# Substitutions in a nanobody against a DUF86 domain-containing protein

Target, a DUF86 domain-containing protein: MIDKEFIKTKLFLIKSYYEELEQILSFSDSEIKEDFIKLRAIERVIQLIVDEIIDINNHIVRYHPLKLPNDFQSSFLILAENNILPESFAKKIAPVVGLRNRLVHRYEKIDLDLLLNLIRKNKDDFIEYVKHILDFIQKS

Starting nanobody, numbered sequentially along its chain: QVQLQESGGGLVQPGGSLRLSCAASGTLDDDDWMGWYRQAPGKERELVASIFGSGSIIYAESVEGRFTISRDNVKNTLYLQMNSLKPEDTAMYYCRDIWTGSWGQGTQVTVSS

This is the structural model for those sequences.
């Protein structure tokens, strides 16, 4: 059935990467924008978080009688259809898969202030995801 | 890439409302990052609002609480509902695909008594 220890391990990693993201974001936007190392670190940490979320979604979908997702974004909506995530939250977080894919090599073409604002406003969705999945595996 | 066409601008009195539309020639994806910018005479273009996917929205402080950005993926259309308009909202308003940098042609909004 669902491997709760597999999921718990991934949730721990998400929390750990979230703490790394918070550490980078403790610098000012000016410091981050002028330091390609910090920019690369943000990209990598977001990639790691999203990859763990995708692994969890795929695991749950595989071991529940759920629709097969067409892409990684649709896995969030499938979890919502099965009352694992609230529908509004699933819709809000699903585009994060696209963000992960689009960050590569785009820093010169994107307004970095706008990008950092987007990240700062939405980073707590990762912890909200962890909370919903913990609640799910406690009930199952 | 995506072609963008704005509409809905016009002349309105202070306190009035307008709804701007931006028709996209291609399909808007769930991870598109779309926005409204404005440019007042003699000023730089500035962000008014952006929407990433269906729910991650950023507003300029000057418009927060008065303007609402939204999108309709069935119609491939981005909207800006502008309420409680002020003379300082007078500008040319542009739709933008933030990922590609593509701009629409613009639609004029004029707020005057």
């Amino acid at each position: 059935m669902i491997d709760k220890e597999f999921i718990k391990t991934k949730l721990f990693l998400i929390k750990s990467y979230y703490e790394e993201l918070e550490q980078i974001l403790s610098f000012s936007d000016s410091e981050i924008k002028e330091d390609f190392i910090k920019l690369r670190a943000i990209e990598r940490v977001i990639q790691l978080i999203v990859d763990e979320i995708i692994d969890i979604n795929n695991h749950i979908v595989r071991y529940h009688p759920l629709k097969l997702p067409n892409d990684f974004q649709s896995s969030f909506l499938i979890l919502a259809e099965n009352n694992i995530l609230p529908e509004s939250f699933a819709k809000k977080i699903a585009p994060v898969v696209g963000l992960r894919n689009r960050l590569v090599h785009r820093y010169e073409k994107i307004d970095l202030d706008l990008l950092l604002n987007l990240i700062r406003k939405n980073k707590d969705d990762f912890i909200e995801y962890v909370k919903h999945i913990l609640d799910f595996i406690q009930k199952s | 890439q995506v072609q963008l066409q704005e509409s809905g601008g016009g002349l309105v009195q202070p306190g009035g409302s307008l709804r701007l539309s931006c028709a996209a020639s291609g399909t808007l994806d769930d991870d598109d990052w779309m926005g409204w910018y404005r440019q007042a005479p003699g000023k730089e273009r500035e962000l008014v609002a952006s929407i990433f996917g269906s729910g991650s929205i950023i507003y300029a402080e000057s418009v927060e609480g008065r303007f609402t950005i939204s999108r309709d993926n069935v119609k491939n259309t981005l909207y800006l509902q502008m309420n409680s308009l002020k003379p300082e909202d007078t500008a040319m308003y542009y739709c933008r695909d933030i990922w590609t940098g593509s701009w629409g042609q613009g639609t004029q909004v004029t707020v005057s008594s």

All structures and binding effects here are computational predictions that only experiments could confirm.

1. What happens when the nanobody changes glycine 53 to asparagine and tryptophan 99 to tyrosine? Predicted affinity decreases, so the starting sequence remains the working design. Gly53 in CDR2 grazes the target's Pro95, while Trp99 in CDR3 rests against its Leu99, Arg102 and Ile110. The candidate has no reliable pose, and neither substitution can be singled out.

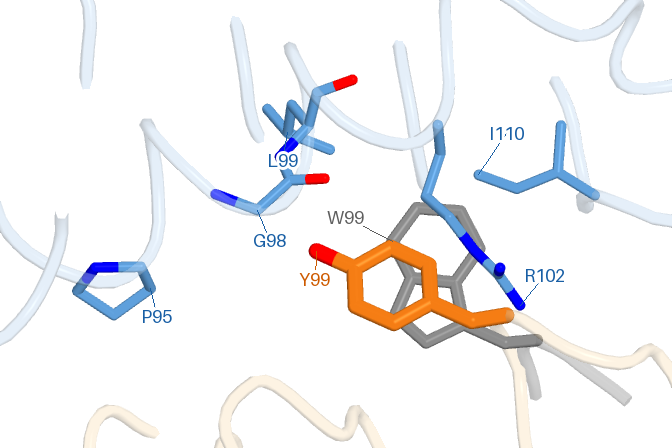
Tryptophan 99 to tyrosine near target Leu99, Arg102 and Ile110, with the old side chain gray, the new one orange and target residues blue. In every panel, a dashed line is a polar contact in that particular model; the text goes by what most predictions agree on, which may be fewer bonds.

2. How does aspartate 31 to phenylalanine in CDR1 fare? It is predicted to weaken binding and is dropped. Asp31 lies against the target's Gly98 and forms a salt bridge with its Arg102. An uncharged ring cannot keep that bridge, which may explain why no dependable pose emerges.

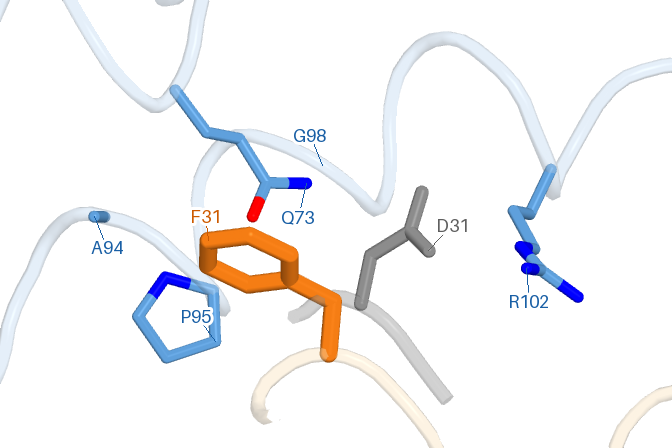
Aspartate 31 to phenylalanine near target Gly98 and Arg102.

3. What about aspartate 30 to tyrosine, also in CDR1? This candidate is predicted to bind better and becomes the working design. Asp30 only brushes the target's Gln73 and Pro95, whereas Tyr30 settles against both and Ala94. The broad ring probably covers this patch better, although the binder's Ile58 loses contact with target Leu118.

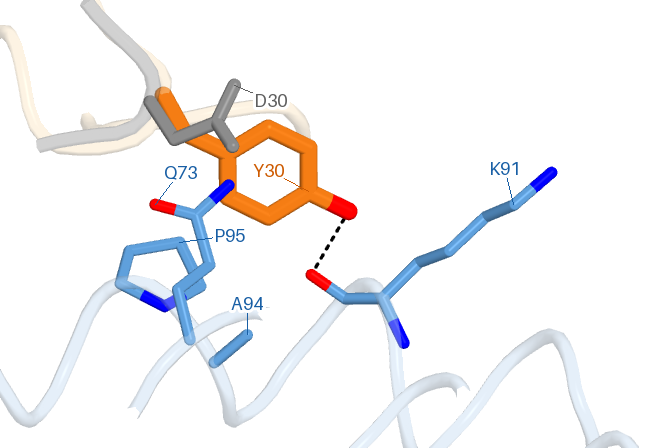
Aspartate 30 to tyrosine near target Gln73, Ala94 and Pro95.

4. What follows from aspartate 32 to alanine in CDR1 with serine 54 to tyrosine in CDR2? Predicted affinity increases, and both are kept. Ala32 gives up the salt bridge to target Arg102, and Tyr54, like the serine, merely skims target Lys91. The binder's Ile58 regains target Leu118, while its Ile57 loses a backbone hydrogen bond to target Lys121. These contacts do not readily explain the gain.

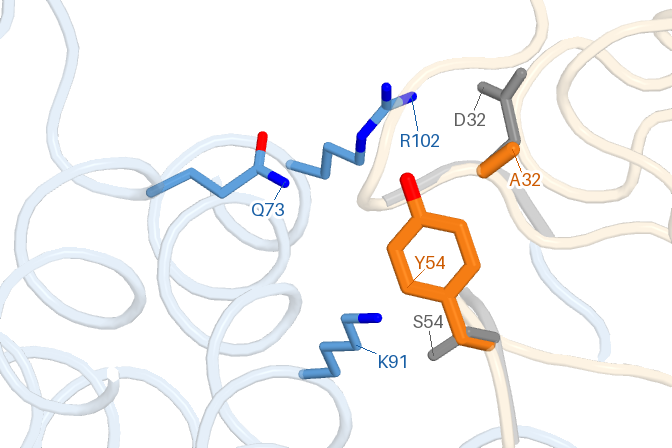
Serine 54 to tyrosine and aspartate 32 to alanine, with target Gln73, Lys91 and Arg102.

5. How does CDR2 respond to serine 56 to tyrosine plus isoleucine 58 to leucine? The candidate is a far better predicted binder and becomes the working design. Ser56 hydrogen-bonds to the target's Asn122; Tyr56 instead lies against its Lys92, Ile93, Leu118 and Asn122 and hydrogen-bonds to Asp125. Leu58 keeps target Asn117 but loses Leu114 and Leu118. The tyrosine's reach is a plausible cause, though neither substitution is tested alone.

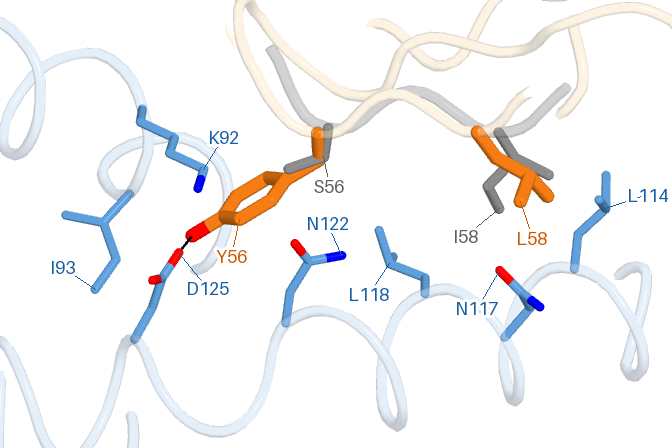
Serine 56 to tyrosine and isoleucine 58 to leucine near target Ile93, Asn117, Asn122 and Asp125.

6. What does tryptophan 33 to phenylalanine in CDR1 do? It is predicted to weaken binding, so Trp33 stays. Tryptophan spans the target's Leu114, Leu115 and Leu118, but the smaller ring misses Leu115. The binder's Tyr30 also loses a hydrogen bond to the backbone of target Gly98. New contacts elsewhere, including a hydrogen bond from framework Tyr37 to target Asp111, apparently do not compensate.

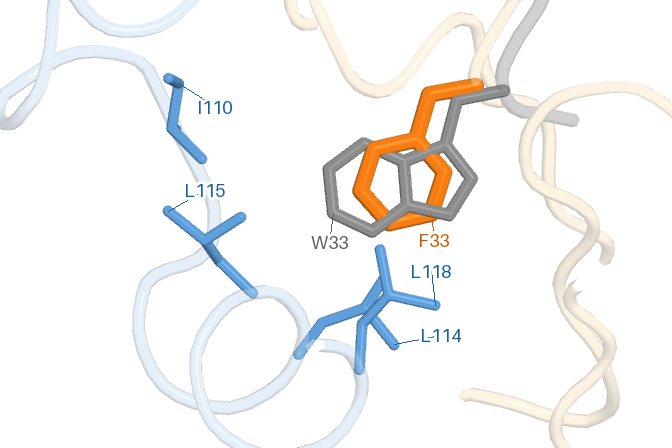
Tryptophan 33 to phenylalanine near target Leu114, Leu115 and Leu118.

7. What comes of phenylalanine 52 to isoleucine with leucine 58 to phenylalanine, both in CDR2? The candidate is expected to be a much weaker binder and is set aside. Phe52 presses on the target's Pro95, Leu99 and Leu118, while Ile52 only grazes Pro95 and Leu118. Phe58 adds target Leu114, but the binder's Trp33, Tyr56 and Ile98 each lose a target leucine. Disturbed packing across this hydrophobic surface may be responsible, with either substitution a possible source.

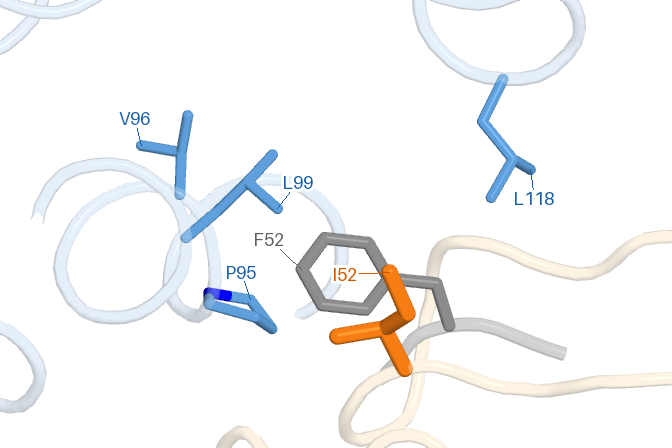
Phenylalanine 52 to isoleucine near target Pro95, Leu99 and Leu118.

8. What is the effect of tyrosine 30 to threonine with glycine 53 to valine? Predicted affinity decreases sharply, and neither is kept. Tyr30 covers the target's Gln73, Ala94 and Pro95 and hydrogen-bonds to its Gly98 backbone. Threonine may be too short for this, or valine may crowd target Pro95. Without a trustworthy pose, both remain guesses.

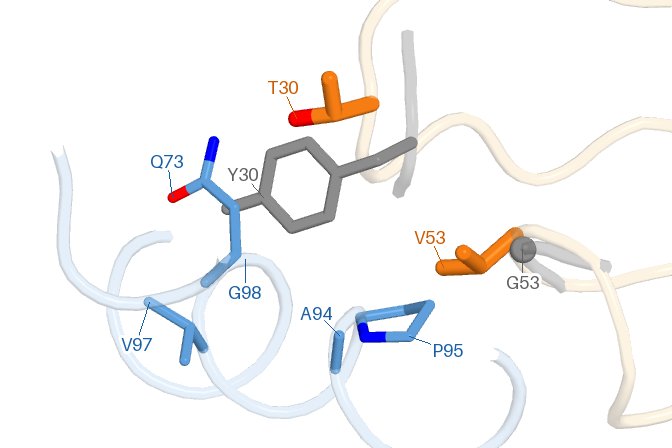
Tyrosine 30 to threonine and glycine 53 to valine, laid onto the earlier design's pose near target Gln73, Pro95 and Gly98.

9. How do aspartate 31 to valine and tryptophan 33 to lysine fare together? They are predicted to weaken binding greatly and are discarded. No credible pose is found. Valine removes the charge that pairs with target Arg102, and lysine puts a charge where tryptophan covers target Leu114, Leu115 and Leu118. Either could be costly.

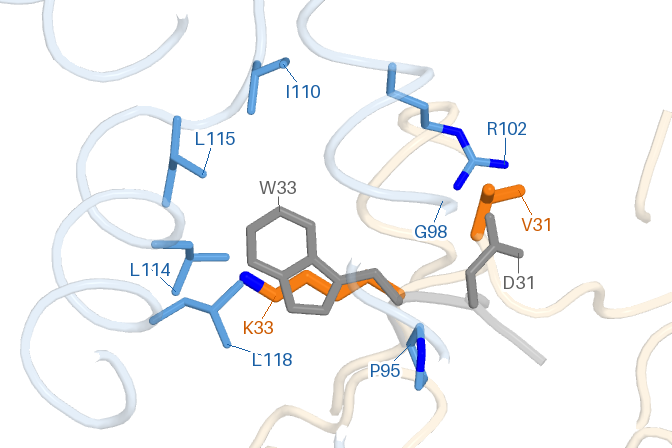
Aspartate 31 to valine and tryptophan 33 to lysine, laid onto the earlier design's pose near target Arg102, Leu114, Leu115 and Leu118.

10. What about isoleucine 57 to glycine in CDR2 with tryptophan 99 to aspartate? This is a far poorer predicted binder, leaving the working design unchanged. Asp99 forms a salt bridge with the target's Arg102 but gives up tryptophan's packing against its Leu99, Arg102 and Ile110. Gly57 loses a faint contact with target Lys121. The new charge pair may be a poor trade for hydrophobic cover, though glycine could also loosen CDR2.

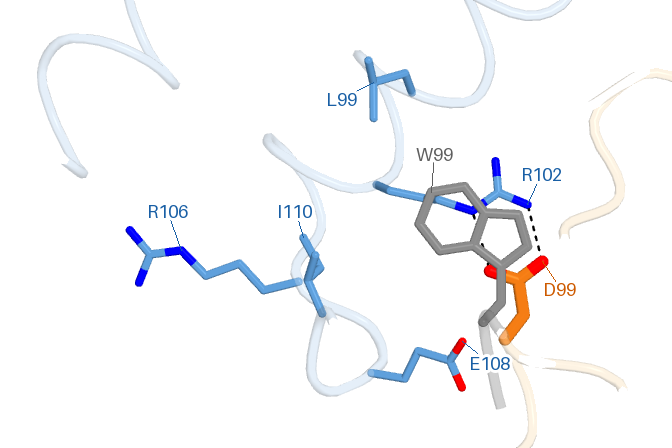
Tryptophan 99 to aspartate near target Leu99, Arg102 and Ile110.

11. What happens with phenylalanine 52 to proline? It is predicted to strengthen binding and enters the working design. Pro52 keeps the target's Leu118 but releases Pro95 and Leu99. Neighboring contacts shift: target Ile93 passes from the binder's Tyr56 to Tyr54, and the binder's Tyr30 and Asp31 gain packing against target Gly98 and Arg102, respectively. The compact, rigid proline may help by shaping CDR2 and leaving room for Tyr54.

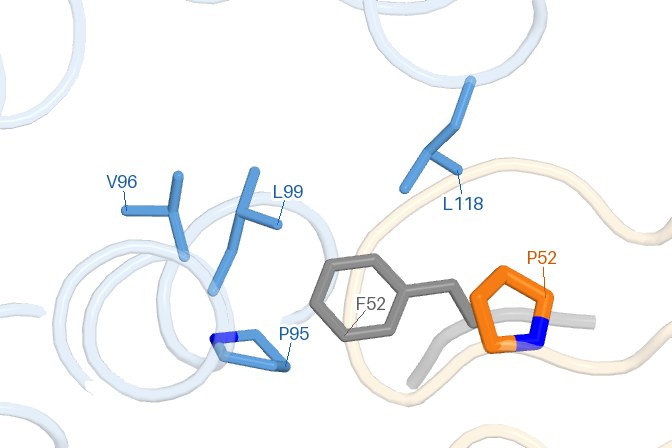
Phenylalanine 52 to proline near target Pro95, Leu99 and Leu118.

12. How does tryptophan 99 to tyrosine perform alone? The candidate is predicted to bind worse, so Trp99 remains. Tryptophan now reaches the target's Leu99, Arg102, Tyr107 and Ile110, whereas tyrosine keeps only Arg102 and Ile110. The larger ring system seems to fill this site better, even though the candidate gains a salt bridge between its Asp29 and target Arg102.

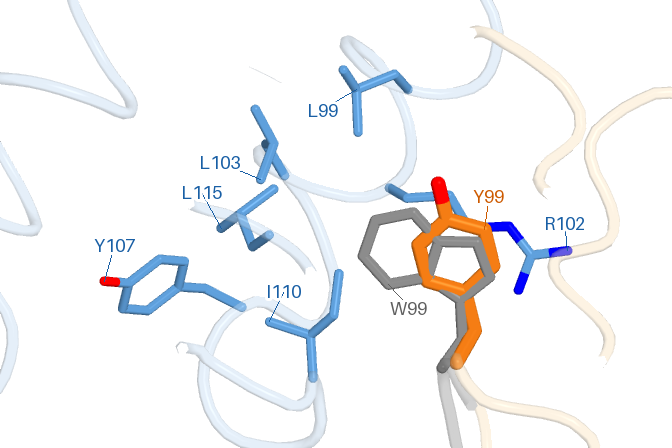
Tryptophan 99 to tyrosine near target Leu99, Arg102, Tyr107 and Ile110.

13. What does tyrosine 30 to phenylalanine do? Predicted affinity is essentially unchanged, and the working design keeps Tyr30. Phe30 loses the hydrogen bond to the target's Gly98 backbone, but still lies against Gln73, Pro95 and Gly98 and adds Val97. The ring appears to matter more here than the hydroxyl.

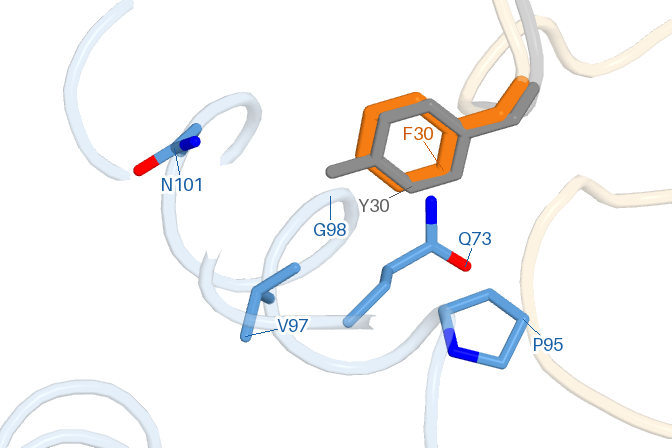
Tyrosine 30 to phenylalanine near target Gln73, Pro95, Val97 and Gly98.

14. And tyrosine 54 to phenylalanine? Predicted affinity decreases steeply, so Tyr54 stays. In the working design, Tyr54 nestles among the target's Ile93, Pro95, Val96, Leu99 and Asn122, hydrogen-bonding to Asp125 and the Asn122 backbone. Phe54 preserves the packing but loses the hydrogen bonds, which points to the hydroxyl as an anchor.

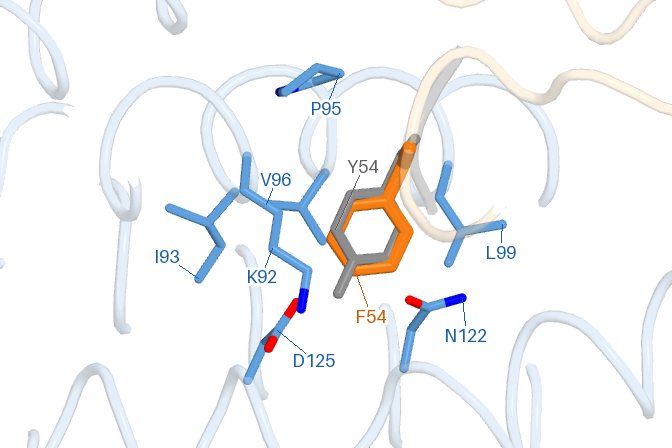
Tyrosine 54 to phenylalanine near target Ile93, Val96, Asn122 and Asp125.

15. What results from tyrosine 54 to threonine? The candidate is expected to be a far weaker binder and is dropped. It yields no reliable pose. Threonine has a hydroxyl, but is probably too short to fill the site or reach the target's Asn122 and Asp125.

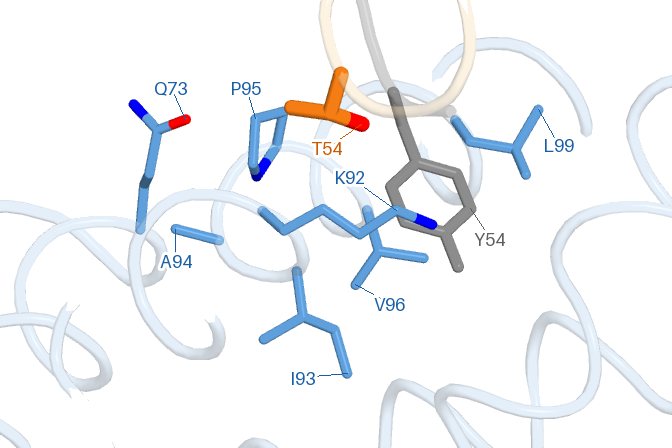
Tyrosine 54 to threonine, laid onto the earlier design's pose near target Ile93, Pro95, Val96 and Leu99.

16. How does tyrosine 30 to glutamine with tyrosine 54 to asparagine fare? The pair is predicted to weaken binding severely and is not kept. The pose is again uncertain. Both amides can hydrogen-bond, but they probably cannot replace the rings around target Pro95, and their separate effects are unknown.

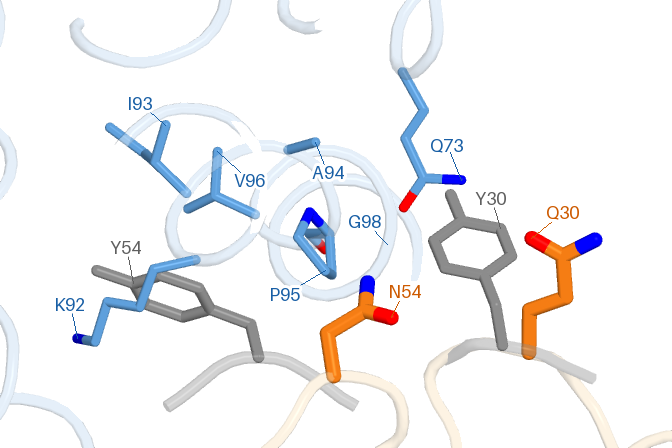
Tyrosine 30 to glutamine and tyrosine 54 to asparagine, laid onto the earlier design's pose near target Gln73, Ile93 and Pro95.

The best design overall is candidate 11, a far better predicted binder than the start, with a confidently modelled interface. It carries the new residues Tyr30, Ala32, Pro52, Tyr54, Tyr56 and Leu58.

Final nanobody: QVQLQESGGGLVQPGGSLRLSCAASGTLDYDAWMGWYRQAPGKERELVASIPGYGYILYAESVEGRFTISRDNVKNTLYLQMNSLKPEDTAMYYCRDIWTGSWGQGTQVTVSS

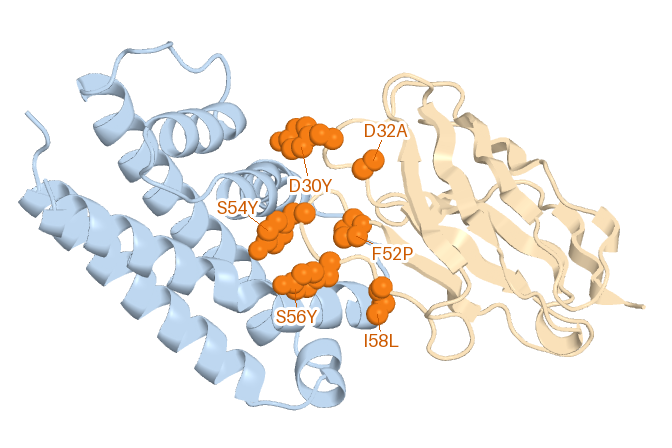
The final complex, with the target pale blue, the binder pale orange and side chains that differ from the start as orange spheres.

Against this largely helical site, the predictions favor aromatic side chains supported by well-placed polar groups. Binder position 54 wants tyrosine, with its ring among target Ile93, Pro95, Val96 and Leu99 and its hydroxyl available to Asn122 and Asp125. Position 30 accepts tyrosine or phenylalanine beside target Gln73, Pro95 and Gly98. Tryptophan is preferred at 33, over target Leu114, Leu115 and Leu118, and at 99, against target Leu99, Arg102, Tyr107 and Ile110.

The predictions also favor aspartate at binder position 31 to pair with target Arg102, and proline at 52 beside target Leu118. The binder's Tyr56, introduced together with Leu58, ends up against target Lys92, Lys121 and Asn122, while its Ile98 meets target Leu114. They argue against shrinking either tryptophan, removing the charge at 31, or stripping position 54 of its ring or hydroxyl.